The target is an SseB protein N-terminal domain-containing protein from Propionibacteriaceae.

Target sequence: MPAPLSPIGGDMGDADPRVRAALAACLTNDPDAYRRSYLAAVSTLCAGARLFMPVMTDAEGEIGAVKLTNEQGSTALLAFTGIDSLTAWDSRARPVPGRLPELAATVTEVGADALLLDVAGPAPLVIGSDVLKPIEGGRRLVKLDDGWGWACSRDLA

Starting nanobody, numbered sequentially along the chain: EVQLVESGGGTVQPGGSLRLSCEVSGTGIIVLRMGWDRQAPGKQRELVATILINGRTEYADSVKGRFAISRDKDKNTVYLEMNNLKPEDTAVYYCDVVSVDLETPRRLRSWGQGTQVTVSS

Predicted complex (target, then binder):
Amino acid sequence: MPAPLSPIGGDMGDADPRVRAALAACLTNDPDAYRRSYLAAVSTLCAGARLFMPVMTDAEGEIGAVKLTNEQGSTALLAFTGIDSLTAWDSRARPVPGRLPELAATVTEVGADALLLDVAGPAPLVIGSDVLKPIEGGRRLVKLDDGWGWACSRDLA
Amino acid sequence: EVQLVESGGGTVQPGGSLRLSCEVSGTGIIVLRMGWDRQAPGKQRELVATILINGRTEYADSVKGRFAISRDKDKNTVYLEMNNLKPEDTAVYYCDVVSVDLETPRRLRSWGQGTQVTVSS
Repeated sequence: MPAPLSPIGGDMGDADPRVRAALAACLTNDPDAYRRSYLAAVSTLCAGARLFMPVMTDAEGEIGAVKLTNEQGSTALLAFTGIDSLTAWDSRARPVPGRLPELAATVTEVGADALLLDVAGPAPLVIGSDVLKPIEGGRRLVKLDDGWGWACSRDLA
Repeated sequence: EVQLVESGGGTVQPGGSLRLSCEVSGTGIIVLRMGWDRQAPGKQRELVATILINGRTEYADSVKGRFAISRDKDKNTVYLEMNNLKPEDTAVYYCDVVSVDLETPRRLRSWGQGTQVTVSS
């Protein structure tokens, strides 16, 4: 299991600039450019990016992860690349650090269909189950000479 | 796919008021941000006002206190109330929407065709 990020280790909650650049590259309506940038962003996130899941108390006093639901009943779990993007969404949310495999497992656990990063900006990205399921299973997306592939992300002792 | 229906533009004298609206529709989308850009002749397009999914609003300095953006909670419709209009507000106003499609999945940014606002003395 990967070790959680330590607040005493100097983690100020800043977003990784490489992650932010990768998400910004997905801000295109060109389908071919979007696909390349999307896969590159997933690969960058798989390389150990620390994200934040918002935890909030609802009106009934229940503590839980935050989801958004469209009119068709499909849901997205919310997460954030940094404290700044989480605070822009809702400063009352408690940030819970995690990496992409842990968030992918949470998507499954809460019955969501997707992961939505940085819903209030700067560059929102939605990640679908076709990518999240291999990541939950311990794979990471890696660049190959002729495309993309899945590699095992575990380091065994 | 996302569809935008804009209305409310026109010509008004200085000091007058107009209300723009933009109805956003699409299957399986969540609208994250709605707002308005404008472009005057010979000028760069500028952001005028936005409203985020959480209700937070932002305004360009040039319109603060005169323009008010709002949304219908039951639909994806955004309104821009423009009061105390000045000749420098003359521009084409574009509805500007950011959404996500959970099925594809994909993030989309969509602009309307634009509506002319003319403030003439």

All structures and binding outcomes described here are computed predictions, not measurements.

What happens when the starting nanobody takes Ile29Met + Leu32Phe?

This pair of CDR1 changes is predicted to be very harmful. In the parent sequence, Ile29 only grazes the target's Asn70, while Leu32 rests against the target's hydrophobic Leu116, Val119 and Pro124. The candidate has no reliable bound arrangement. A phenyl ring may be too bulky for that patch, but its effect cannot be separated from the methionine's.

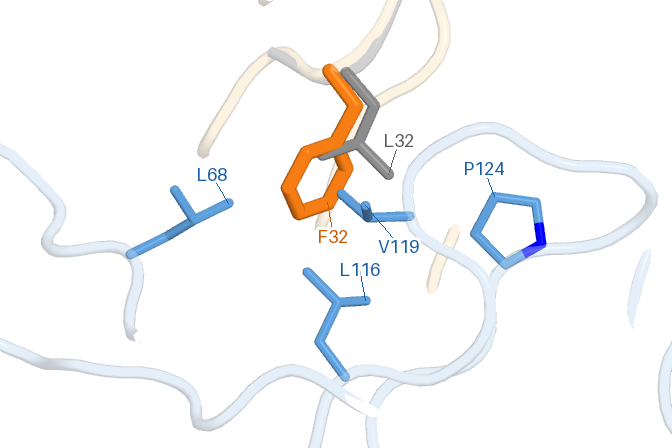
Leu32Phe is overlaid on the parent's pose, with the old side chain gray, the new one orange, and target Leu68, Leu116, Val119 and Pro124 blue. Here and below, any dashes link polar atoms that lie close in one sampled model; the text follows the consensus of the predictions, so the two can differ.

How does Pro105Glu + Arg106Met fare in CDR3?

It is predicted to be strongly harmful. The binder's Pro105 lies against target Val126 and Gly128, and its Arg106 hydrogen-bonds to the backbone of target Asn29 while leaning on Asn29 and Tyr34. With both replaced, the nanobody cannot be placed with confidence. Losing proline's stiffness or arginine's hydrogen-bond donors could each contribute.

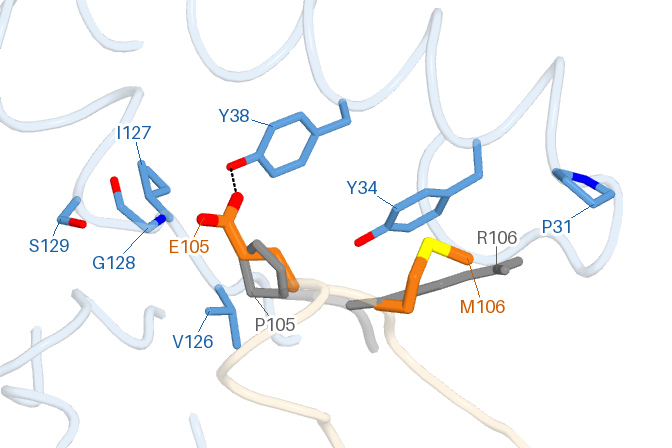
Pro105Glu + Arg106Met is shown with target residues including Pro31, Tyr34, Val126 and Gly128.

What about Ile30Met + Asp101Ser?

The prediction is that these changes are very harmful. Ile30, in CDR1, sits on the target's strand residues Leu68 and Asn70, whereas Asp101, in CDR3, hardly reaches target Val126. No dependable complex emerges for the candidate. Branched isoleucine may fit the strand better than flexible methionine, though the lost aspartate could also matter.

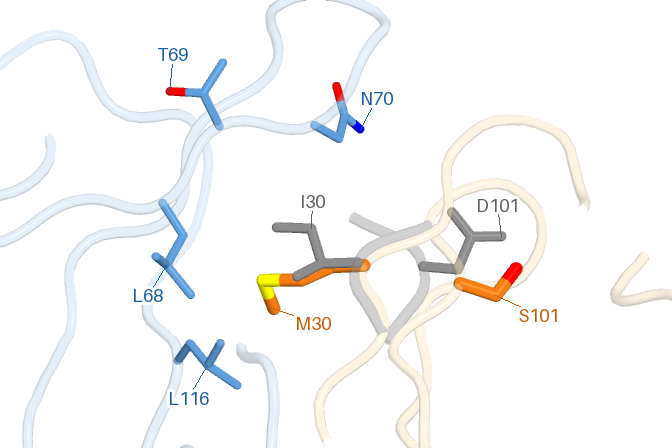
Ile30Met + Asp101Ser is laid onto the parent's pose beside target Leu68, Thr69, Asn70 and Leu116.

What does Asn54Gln do on its own?

Conservative as it looks, it is predicted to be highly harmful. Asn54, in CDR2, hydrogen-bonds to the backbone of the target's helical Ala88 and Trp89 and rests against Trp89. Glutamine carries the same amide one carbon farther out, yet leaves the binding mode uncertain. Backbone partners have little freedom to move, so reach probably matters here.

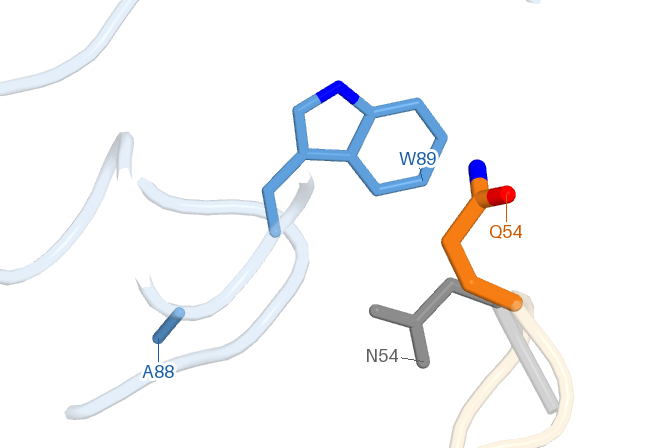
Asn54Gln is superimposed on the parent's pose next to target Ala88 and Trp89.

How does the design respond to Ile30Phe + Asp101Glu?

The combination is predicted to be very harmful. Both side chains grow, one where Ile30 meets target Leu68 and Asn70, the other where Asp101 skims target Val126, and no convincing placement remains. Crowding is a plausible cause, but because these positions again change together, neither can be singled out.

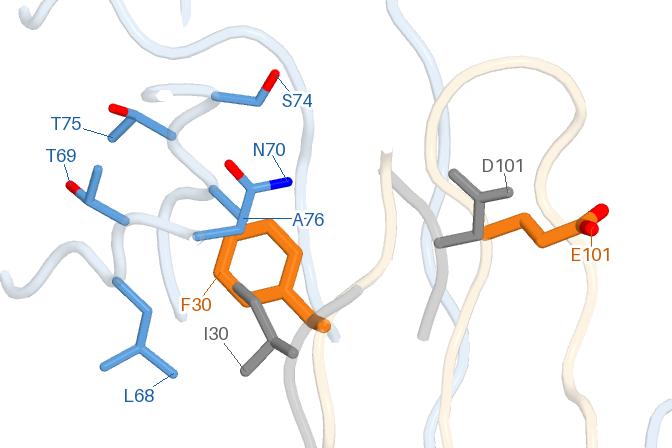
Ile30Phe + Asp101Glu appears with target Leu68 to Asn70 and Ser74 to Ala76.

What comes of Leu102Glu + Pro105Phe?

These CDR3 changes are predicted to be severely harmful. The parent's Leu102 covers the target strand at Ser74, Thr75 and Ala76, while its Pro105 meets target Val126 and Gly128. The candidate's contacts cannot be assigned reliably. Burying a charge in place of leucine is likely costly, and replacing proline with a large aromatic residue could reshape the loop.

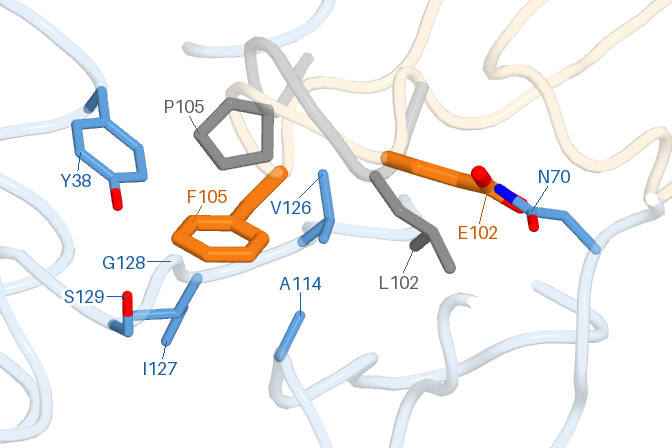
Leu102Glu + Pro105Phe is overlaid on the parent's pose among target residues including Tyr38, Asn70, Val126 and Gly128.

What is the effect of Leu52Phe in CDR2?

It is predicted to be helpful, and this candidate becomes the parent sequence. Leu52 only brushes the target's loop residue Ala120, whereas phenylalanine lies against both Ala120 and Gly121, suggesting that the broader side chain fills a gap.

Elsewhere, binder Arg56 gains a hydrogen bond to the backbone of target Ala120, and binder Leu102 and Glu103 both engage target Asn70. In exchange, binder Val100 leaves target Leu116, and binder Arg106 and Arg109 lose their hydrogen bonds to target Asn29.

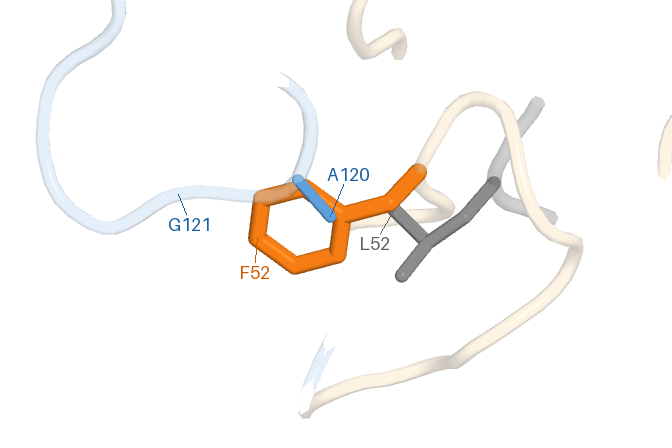
Leu52Phe is shown beside target Ala120 and Gly121.

How does Asn54Leu fare in this parent sequence?

Leucine here is predicted to be very harmful. It resembles asparagine in size, but its side chain cannot hydrogen-bond to the backbone of target Ala88 and Trp89. The candidate lacks a trustworthy bound structure, which suggests that filling the space is not enough.

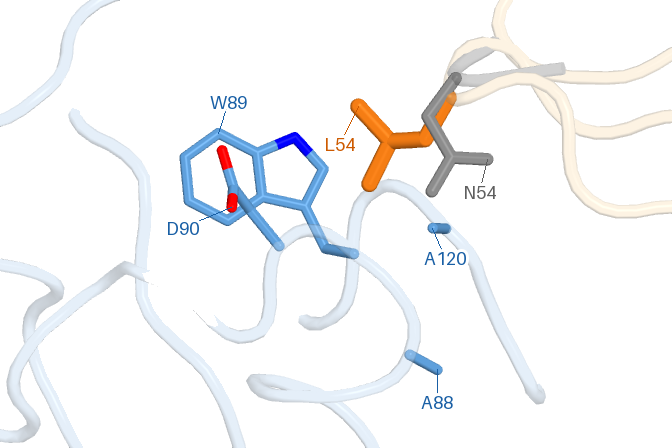
Asn54Leu is laid onto the parent's pose with target Ala88, Trp89, Asp90 and Ala120.

What follows from Val98Met + Val100Phe?

Enlarging both CDR3 valines is predicted to be strongly harmful. Val98 makes only glancing contact with target Leu27 and Pro124, and Val100 sits against the target's strand residue Val126. Afterwards the nanobody has no well-defined position. Both replacements remain hydrophobic, so size or shape seems the likelier problem, at either site or both.

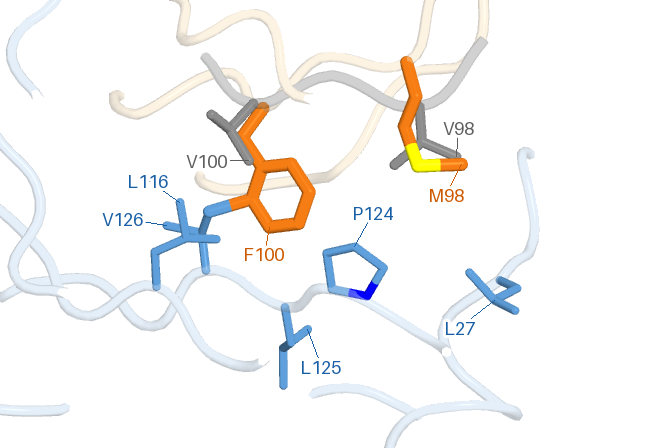
Val98Met + Val100Phe is drawn with target Leu27, Leu116, Pro124, Leu125 and Val126.

What does Phe52Gly do?

Removing the side chain is predicted to be very harmful. The ring's contact with target Ala120 and Gly121 disappears, and glycine keeps no consistent contact of its own. Binder Asn54 also stops resting on target Trp89, while binder Glu103 and Arg107 lose hydrogen bonds to target Asn70 and Thr28, respectively. The bonds to target Asn29 return, apparently without compensating. A substantial side chain at 52 may help seat CDR2.

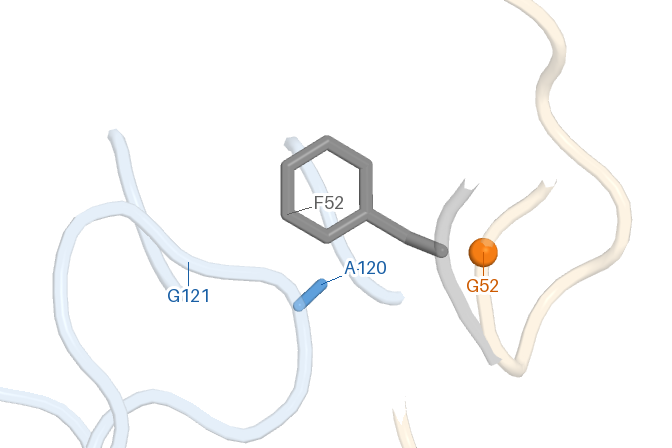
Phe52Gly is shown next to target Ala120 and Gly121.

And Asn54Val?

This change is predicted to be highly harmful. Valine is short, branched and nonpolar, and the candidate yields no credible complex. As with leucine, the likely reason is the loss of asparagine's hydrogen bonds to the backbone of target Ala88 and Trp89.

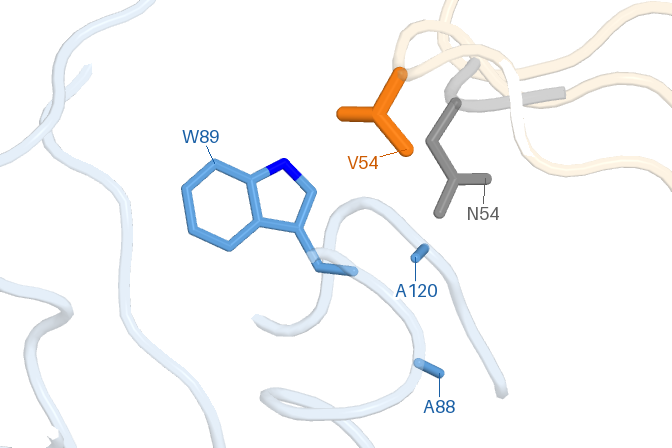
Asn54Val appears with target Ala88, Trp89 and Ala120.

How does Gly28His + Leu102Met turn out?

Together they are predicted to be very harmful. Gly28, in CDR1, hydrogen-bonds through its backbone to target Asn70, and the binder's Leu102 nestles against that same residue and target Ser74 to Ala76. The candidate's placement is too uncertain to interpret. Histidine may obstruct a close approach that glycine allows, or methionine may fit the strand less well.

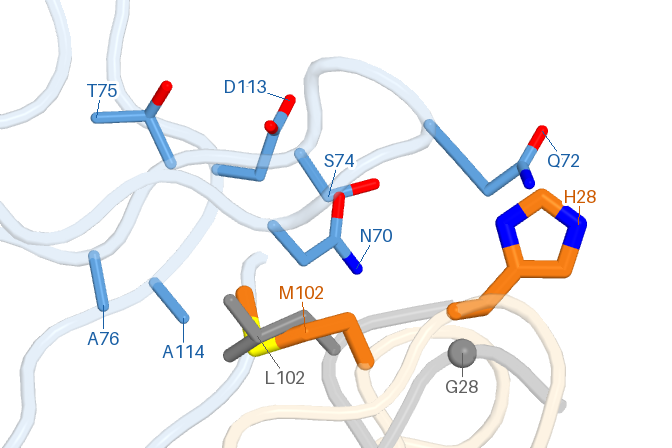
Gly28His + Leu102Met is shown among target residues including Asn70, Gln72, Ser74, Thr75 and Ala76.

What happens with Arg107Trp in CDR3?

It is predicted to be very helpful and is carried into the parent sequence. Arg107 hydrogen-bonds to the backbone of target Cys26 and Thr28, touches target Leu27 and Tyr34, and bonds to Tyr34 through its own backbone. Tryptophan gives up those bonds and lies against Leu27, Thr28 and Tyr34. Its broad ring probably suits this leucine and tyrosine surface better than a flexible, charged chain does.

Binder Gly28 also gains a backbone hydrogen bond to target Gln72, and binder Leu102 and Pro105 reach target Val126 and Tyr38, respectively. Meanwhile, binder Leu32 leaves target Leu116, and binder Phe52 comes away from target Ala120 and Gly121.

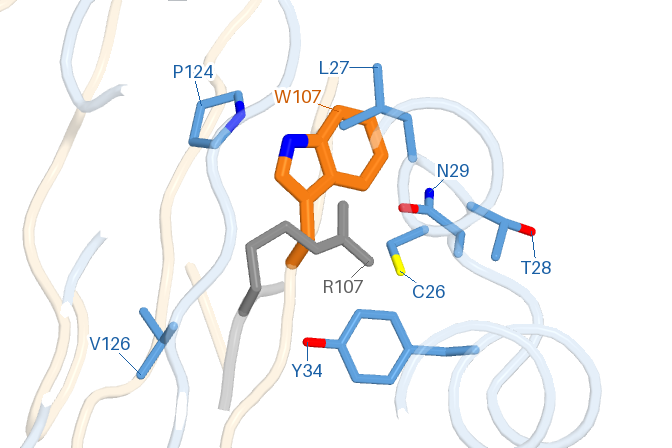
Arg107Trp is drawn with target residues including Cys26, Leu27, Thr28, Asn29 and Tyr34.

What does Asn54Lys bring?

Lysine is predicted to be strongly harmful. It still rests on target Trp89 and forms a salt bridge with target Asp90, but it loses the hydrogen bonds to the Ala88 and Trp89 backbone and puts a positive charge near target Arg92. Binder Trp107 and Leu108 also lose contact with target Tyr34 and Asn29, respectively. The salt bridge seems a poor trade for asparagine's fit to the backbone.

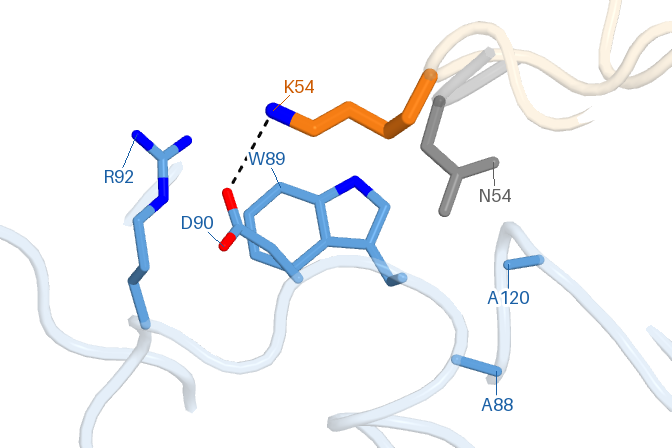
Asn54Lys is shown with target Ala88, Trp89, Asp90, Arg92 and Ala120.

How does Phe52Leu + Glu103Asp fare?

The pair is predicted to be helpful, and both changes are kept. In this parent sequence Phe52 has no persistent target contact, and the restored leucine just brushes target Ala120. In CDR3, Asp103 keeps glutamate's hydrogen bond to target Ser74, while in CDR2 Ile53 loses contact with target Val119. The shorter acid may hold its bond with less flexibility, but the contacts do not clearly explain the gain, and neither change can take the credit alone.

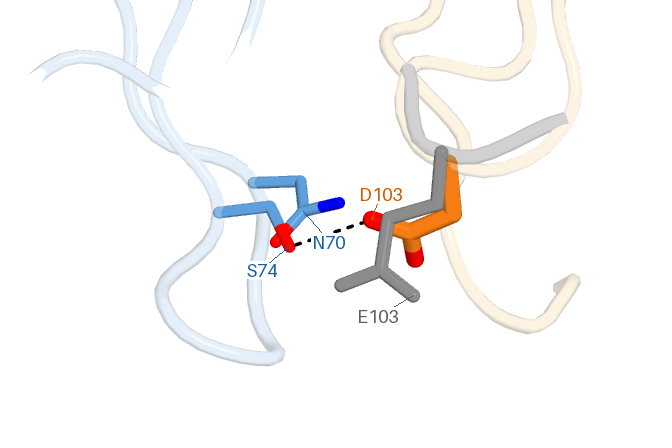
Glu103Asp is shown beside target Asn70 and Ser74.

Which design comes out best overall?

It is the starting nanobody with Glu103Asp + Arg107Trp, position 52 having returned to leucine. Relative to the start, this combination is predicted to be very helpful, and its interface is modelled with confidence.

Final sequence: EVQLVESGGGTVQPGGSLRLSCEVSGTGIIVLRMGWDRQAPGKQRELVATILINGRTEYADSVKGRFAISRDKDKNTVYLEMNNLKPEDTAVYYCDVVSVDLDTPRWLRSWGQGTQVTVSS

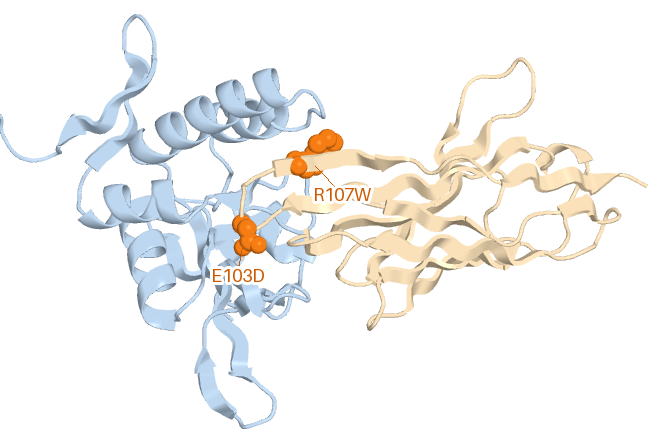
The whole final complex shows the target in pale blue and the binder in pale orange, with the Glu103Asp + Arg107Trp side chains as orange spheres.

What does this target want from a binder?

The predictions most clearly favor tryptophan at binder position 107, against target Leu27, Thr28 and Tyr34, and asparagine at 54, bonded to the backbone of target Ala88 and Trp89. Glutamine, leucine, valine and lysine at 54 all fare far worse. Position 52 favors leucine or phenylalanine, depending on the surrounding sequence, and glycine there is best avoided.

The other preferences rest on paired changes and are less certain. In CDR1, the predictions favor Gly28 for backbone bonds to target Asn70 and Gln72, with aliphatic Ile30 and Leu32 against target Leu68 and Pro124. In CDR3, they favor nonpolar Val100, Leu102 and Pro105 around target Val126, a short acid at 103 for target Ser74, and Arg106 for the backbone of target Thr28 and Asn29. They disfavor the combinations that put phenylalanine at binder positions 30, 32, 100 or 105, or a negative charge at 102 or 105.